# Minibinder variants against a fungal NADH-ubiquinone oxidoreductase subunit

The target was the NADH-ubiquinone oxidoreductase 12 kDa subunit from Agaricomycetes, possibly a single domain of it: MTSQEQAIAKVKAQLQERDTTLRESWVKAMEARLVQDELGKCQKQEGVNHYENCKWLADKYLAMLKENRLKGYKQIDV

The starting design was a 94-residue minibinder: DDDEDEDKKLNEFIKLVFKIKKGEDVSDDEIKAAIKFVINSPAAIALYEELKALIKIIGKKDPKRFKKLSKELGKAEKKLNKKYAKEAKKRLKQ

Computed backbone of the complex, before any changes:
């Protein structure tokens, strides 16, 4: 096995390990975005009652953002 | 056959990484091909992060080139966002 082949094999192993962690971070950011989208739909649908009927989504969204920041996960641009 | 082709493409991507880190010149076409490979790869997130770092290295020498390649990288990010939003949607149904 050549020196270059050894270096490539090492990088492949490192990429696999990193990808598992990075994928979780990315998916968690997308989860937060989807909840944000649902909150937006709720606010449009509920009109004058939107605070009471959509509060659970707002609380869920904020909890997700807090959890993602505490874990160092990817942050979505809003 | 698909596995062998994917492994060869990954080897070429890693060789490209080594070239850029050594300061060797690479073409925009080589970078664009690498972006296309990354989007379709099973390890797309790790490869995307590596490609992002490579474009920063290139961009230190050439801000106009950095801007162009960053636009292409942004298109790749949008595609990855769509891919993993499907997984996120599955998780939220639980």
């Amino acid at each position: 096995m050549t020196s270059q082949e050894q270096a490539i094999a090492k990088v492949k192993a490192q990429l696999q390990e990193r990808d598992t962690t990075l994928r979780e971070s990315w998916v968690k950011a997308m989860e937060a975005r989807l909840v944000q989208d649902e909150l937006g739909k709720c606010q449009k649908q509920e009109g004058v009652n939107h605070y009471e009927n959509c509060k659970w989504l707002a609380d869920k969204y904020l909890a997700m953002l807090k959890e993602n920041r505490l874990k160092g996960y990817k942050q979505i641009d809003v | 056959d698909d596995d062998e082709d994917e492994d060869k493409k990954l080897n070429e991507f890693i060789k490209l990484v080594f070239k850029i880190k050594k300061g060797e010149d690479v073409s925009d076409d080589e970078i664009k091909a690498a972006i296309k490979f990354v989007i379709n790869s099973p390890a797309a997130i790790a490869l995307y992060e590596e490609l992002k770092a490579l474009i920063k290295i290139i961009g230190k020498k050439d801000p106009k080139r950095f801007k162009k390649l960053s636009k292409e990288l942004g298109k790749a990010e949008k595609k990855l966002n769509k891919k993993y939003a499907k997984e996120a949607k599955k998780r939220l149904k639980q």

The site was mostly helical, running from target Ala7 to Leu34, with a loop at Ile76 to Val78 alongside. The binder's helix 1 covered target Ile8, Val11 and Lys12, and the start of helix 3 met target Leu15, Asp19 and Leu22. Helix 4 ran along the target from Trp26 to Leu34.

Nothing was measured in the lab: every structure and outcome was computed. Each variant was made from, and compared with, the best design so far, called the template.

## 1. Glu49Gln, Ala85Gln, Ala88Val

Against the template, Glu49Gln with Ala85Gln and Ala88Val was predicted to bind far more weakly. Binder Ala88 had rested against target Met30 and Glu31, while Glu49 and Ala85 had only grazed the target. The variant could not be placed reliably, so its contacts were unknown. Larger side chains may have crowded helix 4, but no single edit could be blamed. The template was kept.

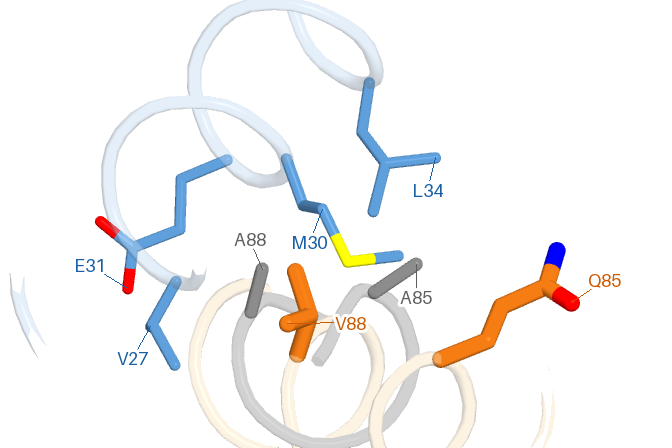
Ala88Val and Ala85Gln near target Val27, Met30, Glu31 and Leu34, with old side chains gray, new ones orange and target residues blue. Only one of the repeated predictions is pictured each time, with dashes for its possible hydrogen bonds; the discussion ignores those that don't recur across predictions.

## 2. Leu92Phe

With Leu92Phe, the binder's predicted hold on the target loosened sharply. The leucine, near the end of helix 4, had lain against target Glu31, Leu34 and Val35. No trustworthy complex emerged with phenylalanine. Both residues are hydrophobic, so the rigid, flat ring may have been the wrong shape for this spot. The edit was dropped.

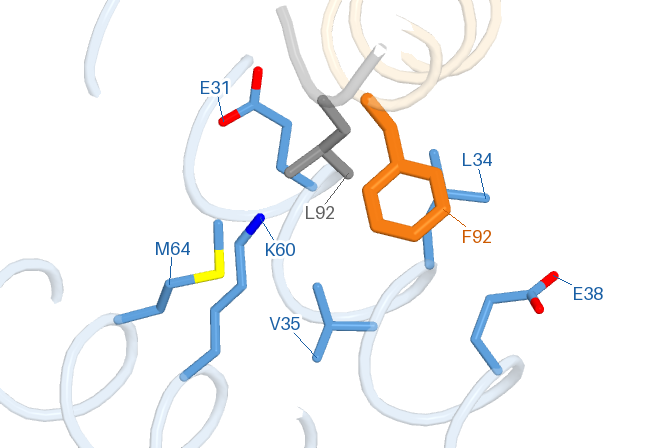
Leu92Phe with target Glu31, Leu34, Val35 and Met64.

## 3. Glu77Lys, Ala85Ser

The predicted binding outcome for Glu77Lys with Ala85Ser was a gain over the template. Binder Glu77, in helix 4, had touched target Trp26 and paired with target Lys74. The lysine instead engaged the target's loop, forming a salt bridge with Asp77, hydrogen bonding to its backbone and leaning on Val78. Binder Asn81 also reached target Val78, and binder Ala46 reached target Arg18.

Binder Ser85, like the alanine, only brushed target Met30 and Leu34. The charge reversal therefore seemed the likelier cause, though it was not tested alone. Both edits entered the template.

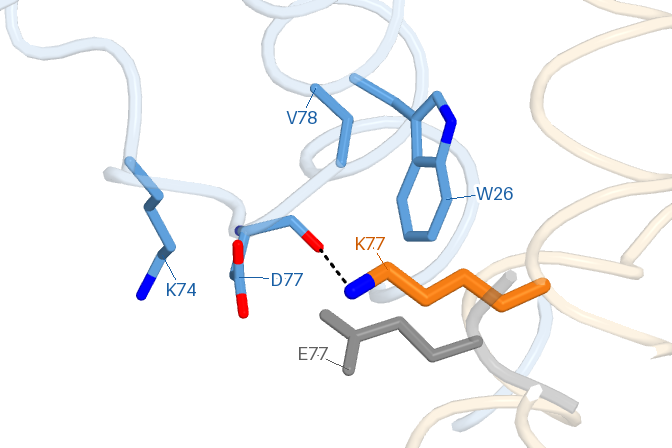
Glu77Lys with target Trp26, Lys74, Asp77 and Val78.

## 4. Ala88Lys, Lys89Thr

Versus the template, Ala88Lys with Lys89Thr was predicted to bind much worse. In helix 4, Ala88 had sat against target Met30 and Glu31, and Lys89 against target Leu34. The variant had no dependable bound arrangement. As in variant 1, position 88 had grown, which hinted at limited room, although threonine's lower helix propensity could also have mattered. Neither edit was kept.

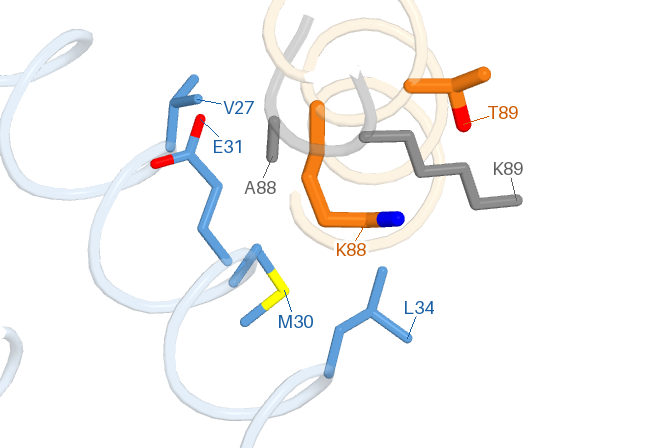
Ala88Lys and Lys89Thr with target Val27, Met30, Glu31 and Leu34.

## 5. Ala46Gly

Placed in the template, Ala46Gly seemed inconsequential for predicted binding. The alanine, early in helix 3, had touched target Leu15, Arg18 and Asp19 and made a backbone hydrogen bond to Asp19. Glycine only skimmed target Leu15 and Leu22. Binder Ile45 also lost its bond to target Asp19, and binder Glu50 its salt bridge with target Arg18, while binder Phe18 gained target Ile8. The contacts did not explain why these losses cost so little. Ala46 stayed.

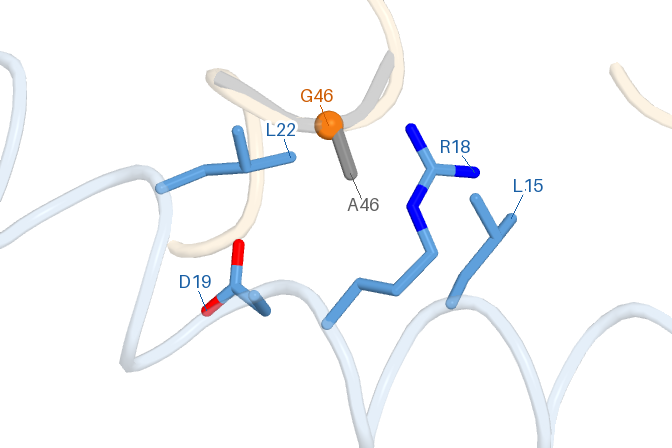
Ala46Gly with target Leu15, Arg18, Asp19 and Leu22.

## 6. Ala44Glu, Ala88Gly, Leu92Ser

Ala44Glu with Ala88Gly and Leu92Ser came out far weaker than the template in the prediction. Binder Ala88 and Leu92 had together covered target Met30, Glu31, Leu34 and Val35, whereas glycine and serine hardly reached that surface. Binder Arg91 lost its salt bridge with target Glu31, and binder Lys83 came near the like-charged target Arg23.

Binder Glu44 made little contact but put an acid near target Asp19. Lost packing along helix 4 was a plausible cause, though the edits could not be separated. All were discarded.

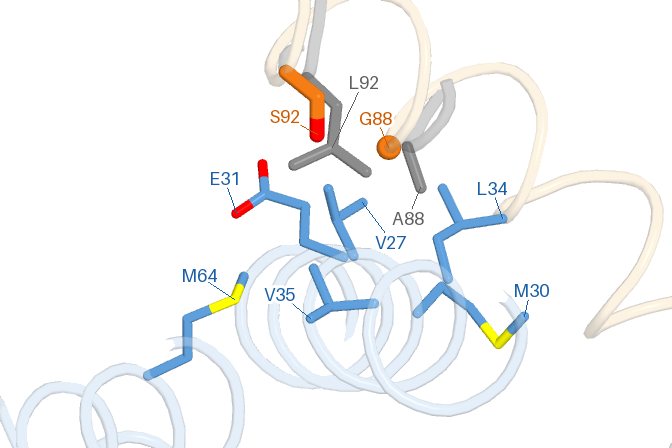
Ala88Gly and Leu92Ser with target Met30, Glu31, Leu34 and Val35.

## 7. Asn81Gln

With Asn81Gln, the modelled grip on the target slackened. The asparagine in helix 4 had hydrogen bonded to target Trp26 and nestled against Met30 and Val78. Glutamine still touched Trp26 but bonded to the backbone of target Asp77 instead. Binder Lys77 also lost its salt bridge and its packing with the target's loop. The amide was the same, so the extra methylene probably put it out of register with the tryptophan. Asn81 was retained.

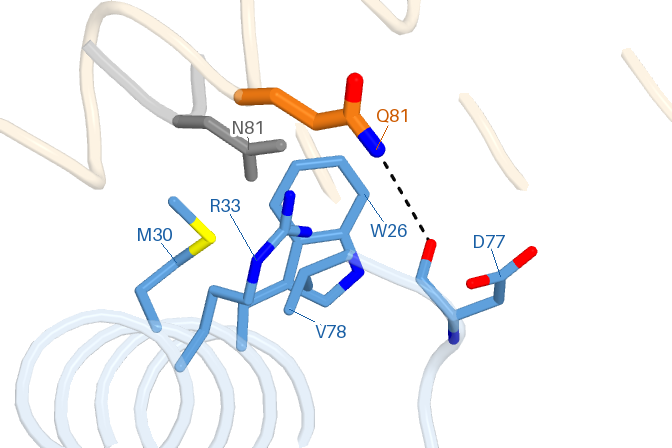
Asn81Gln with target Trp26, Met30, Asp77 and Val78.

## 8. Ala43Val, Ala46Gly

For Ala43Val with Ala46Gly, the computed binding outcome was a wash. Valine, in the loop before helix 3, kept the alanine's contact with target Asp19 and added Gln16. Binder Gly46 gave up its packing but this time held the backbone bond to target Asp19, and binder Glu49 settled against target Arg18. Since Ala46Gly alone had been neutral, the valine appeared to add little. The template stood.

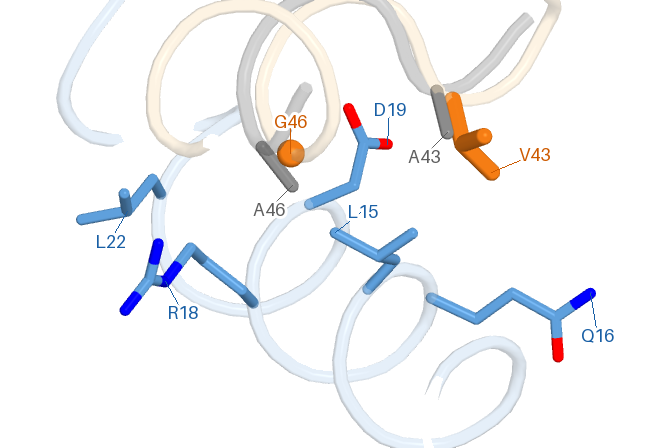
Ala46Gly and Ala43Val with target Leu15, Gln16, Arg18 and Asp19.

## 9. Asp25Lys, Leu47Ile, Glu49Gln

Asp25Lys with Leu47Ile and Glu49Gln was predicted to bind better than the template. In helix 3, Glu49 had been at the fringe of target Arg18, Leu22 and Trp26, whereas Gln49 lay against Leu22. A neutral amide is easier than a carboxylate to bury beside a leucine, which may have helped.

Binder Ile47 lost the leucine's contact with target Leu15, but binder Phe13 and Ala43 moved onto that residue, with Ala43 also meeting target Gln16. Binder loop position 25 had no lasting contact either way. Credit could not be divided, and all three edits were carried forward. Glu49Gln had also been in variant 1, which pointed suspicion for that loss toward helix 4.

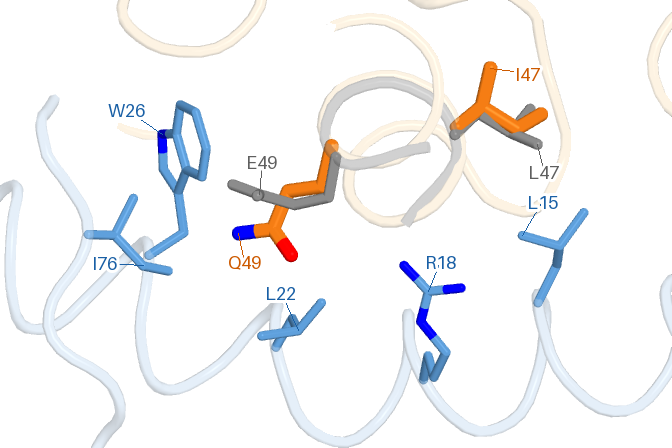
Glu49Gln and Leu47Ile with target Leu15, Arg18, Leu22 and Trp26.

## 10. Phe18Ala, Gln49Asn, Asn81Gln

Together, Phe18Ala, Gln49Asn and Asn81Gln seemed unfavorable to predicted binding. Binder Phe18 had covered target Ala7 and Val11, which alanine could not reach, and other helix 1 contacts with target Ile8, Lys12 and Leu15 fell away. Binder Asn49 still touched target Leu22, but Gln81 again missed the hydrogen bond to target Trp26. Asn81Gln had already been harmful alone, so the cost of removing the ring remained uncertain. The edits were dropped.

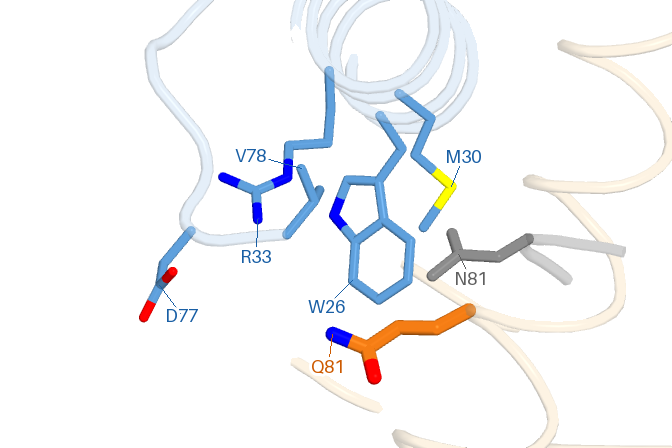
Asn81Gln with target Trp26, Met30, Arg33 and Val78.

## 11. Lys15Met, Leu80Val

Lys15Met with Leu80Val was roughly equivalent to the template in predicted binding. Methionine in helix 1 kept the lysine's contact with target Ile8 and added Gln4, while valine in helix 4 met target Trp26 as leucine had. Both positions seemed to supply nonpolar contact without needing an exact shape. The template did not change.

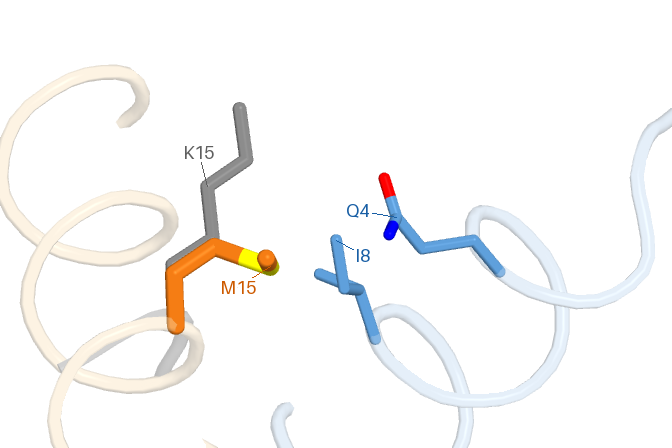
Lys15Met with target Gln4 and Ile8.

## 12. Ile45Ala

With Ile45Ala, the binder's predicted hold tightened. Alanine, near the start of helix 3, kept the isoleucine's backbone hydrogen bond to target Asp19 and its packing against Leu22, Arg23 and Trp26. Binder Lys77 lost its salt bridge with target Asp77 and its contact with Val78, and binder Leu92 left target Val35.

The contacts therefore did not account for the gain. A small, helix-favoring residue may simply have sat more comfortably than a branched one in this close approach. The edit joined the template.

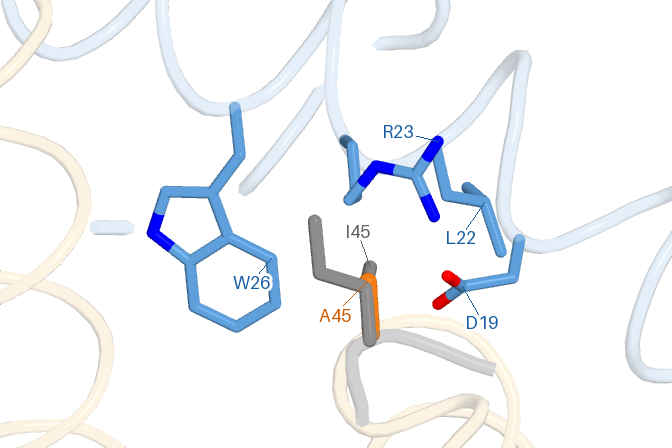
Ile45Ala with target Asp19, Leu22, Arg23 and Trp26.

## 13. Asn11Asp, Ala45Phe, Ala46Glu

The predicted result of Asn11Asp with Ala45Phe and Ala46Glu was a large loss. Binder Asp11 turned a hydrogen bond with target Lys12 into a salt bridge. Binder Phe45 and Glu46 kept the alanines' contacts and added more, including a salt bridge from Glu46 to target Arg18.

However, binder Ala44 lost its backbone bond to target Asp19, Asn81 left target Val78, and Tyr84 left target Trp26. Bulk at the start of helix 3 may have disturbed the fit, in keeping with variant 12, but no edit was isolated. None was adopted.

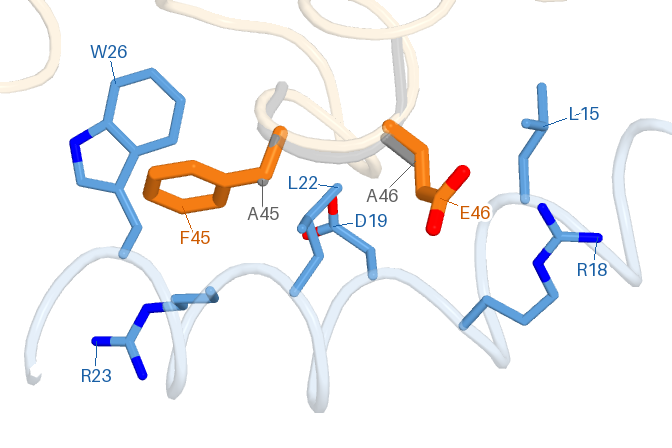
Ala46Glu and Ala45Phe with target Arg18, Asp19, Leu22 and Trp26.

## 14. Asp7Tyr, Leu10Trp, Leu92Arg

Versus the template, Asp7Tyr with Leu10Trp and Leu92Arg was expected to bind about equally well. In helix 1, tyrosine gave up the aspartate's salt bridge with target Lys12, and Asn11 lost its bond there too. Tryptophan extended the leucine's contact from target Lys12 to Leu15 and Gln16.

Binder Arg92 exchanged packing on target Glu31 and Leu34 for a salt bridge with Glu38. Gains and losses may have cancelled, and position 92 evidently had room for a long, flexible side chain. The template was kept.

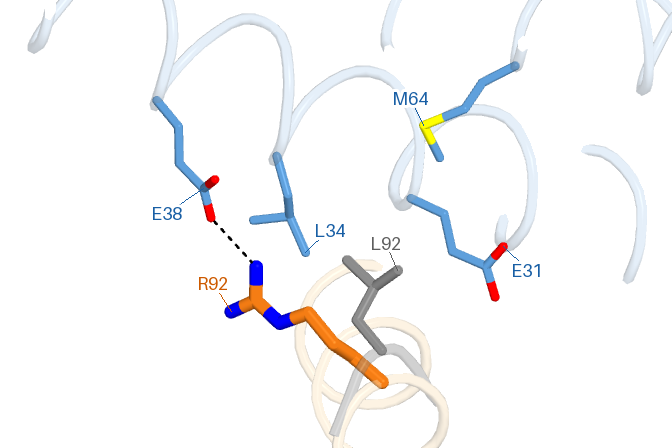
Leu92Arg with target Glu31, Leu34, Glu38 and Met64.

## 15. Ile14Glu, Ala43Ser, Tyr48Phe

Ile14Glu with Ala43Ser and Tyr48Phe appeared to make little difference to predicted binding. Binder Ile14 had spanned target Ile8, Val11, Lys12 and Leu15. Glutamate touched only Lys12, forming a salt bridge as binder Asp7, Leu10 and Asn11 let go of that residue. New contacts from binder Leu10 to target Ile8 and from Ile47 to target Leu15 perhaps compensated.

Binder Ser43 kept the alanine's contacts, and Phe48 still met target Trp26, suggesting the tyrosine hydroxyl was dispensable. The edits were not carried forward.

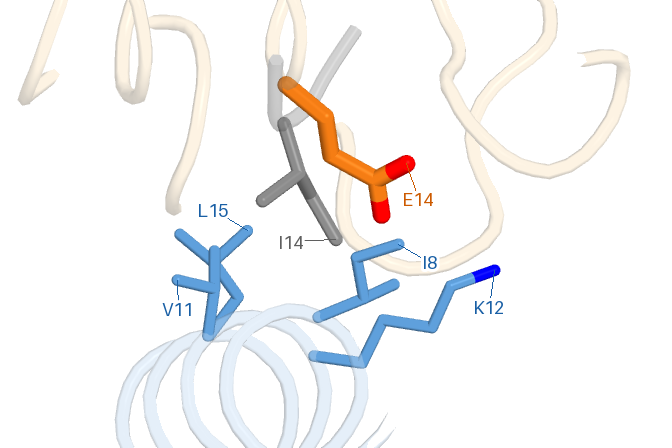
Ile14Glu with target Ile8, Val11, Lys12 and Leu15.

## 16. Leu10Met

Leu10Met was predicted to be on a par with the template. Methionine in helix 1 lay along target Lys12 as leucine had, as might be expected of similarly sized nonpolar residues. Binder Ile14 slipped off target Leu15 and Ala44 lost its bond to target Asp19, at no evident cost. Leu10 stayed.

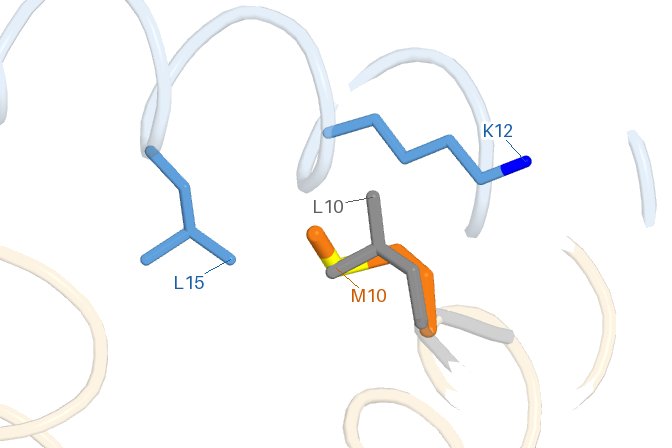
Leu10Met with target Lys12 and Leu15.

## The best design

The best design was variant 12: DDDEDEDKKLNEFIKLVFKIKKGEKVSDDEIKAAIKFVINSPAAAAIYQELKALIKIIGKKDPKRFKKLSKELGKAKKKLNKKYSKEAKKRLKQ

It carried Asp25Lys, Ile45Ala, Leu47Ile, Glu49Gln, Glu77Lys and Ala85Ser. Its interface was modelled with confidence, and it was predicted to bind far better than the starting design.

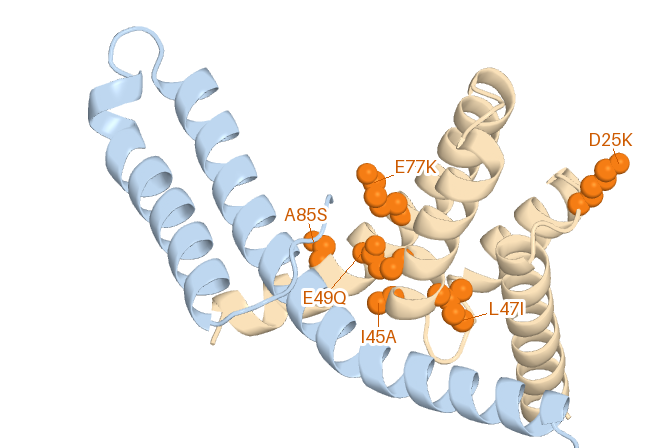
The whole final complex, with the target pale blue, the binder pale orange and side chains that differ from the start as orange spheres.

## What the target wanted from a binder

The predictions favored a close fit around target Trp26, supplied by binder Tyr48, Leu80, Tyr84 and the short amide of Asn81. They favored small residues at the start of helix 3, especially Ala45, where the binder's backbone bonded to target Asp19. Neutral Gln49 beside target Leu22 and Lys77 beside target Asp77 each arrived in an improved variant, though the lysine's salt bridge did not persist.

Farther along helix 4, the predictions favored Ala88 against target Met30 and Glu31, and leucine at 92, with arginine tolerated there in combination. Helix 1 covered the target from Ala7 to Leu15 and accepted varied side chains, with no predicted gain.

The clearest things to avoid were glutamine at binder position 81 and phenylalanine at 92. Every variant that replaced Ala88 also fared much worse in prediction, as did the one with bulk at 45 and 46, although these all carried other edits. Extra contacts and salt bridges alone were a poor guide to predicted binding.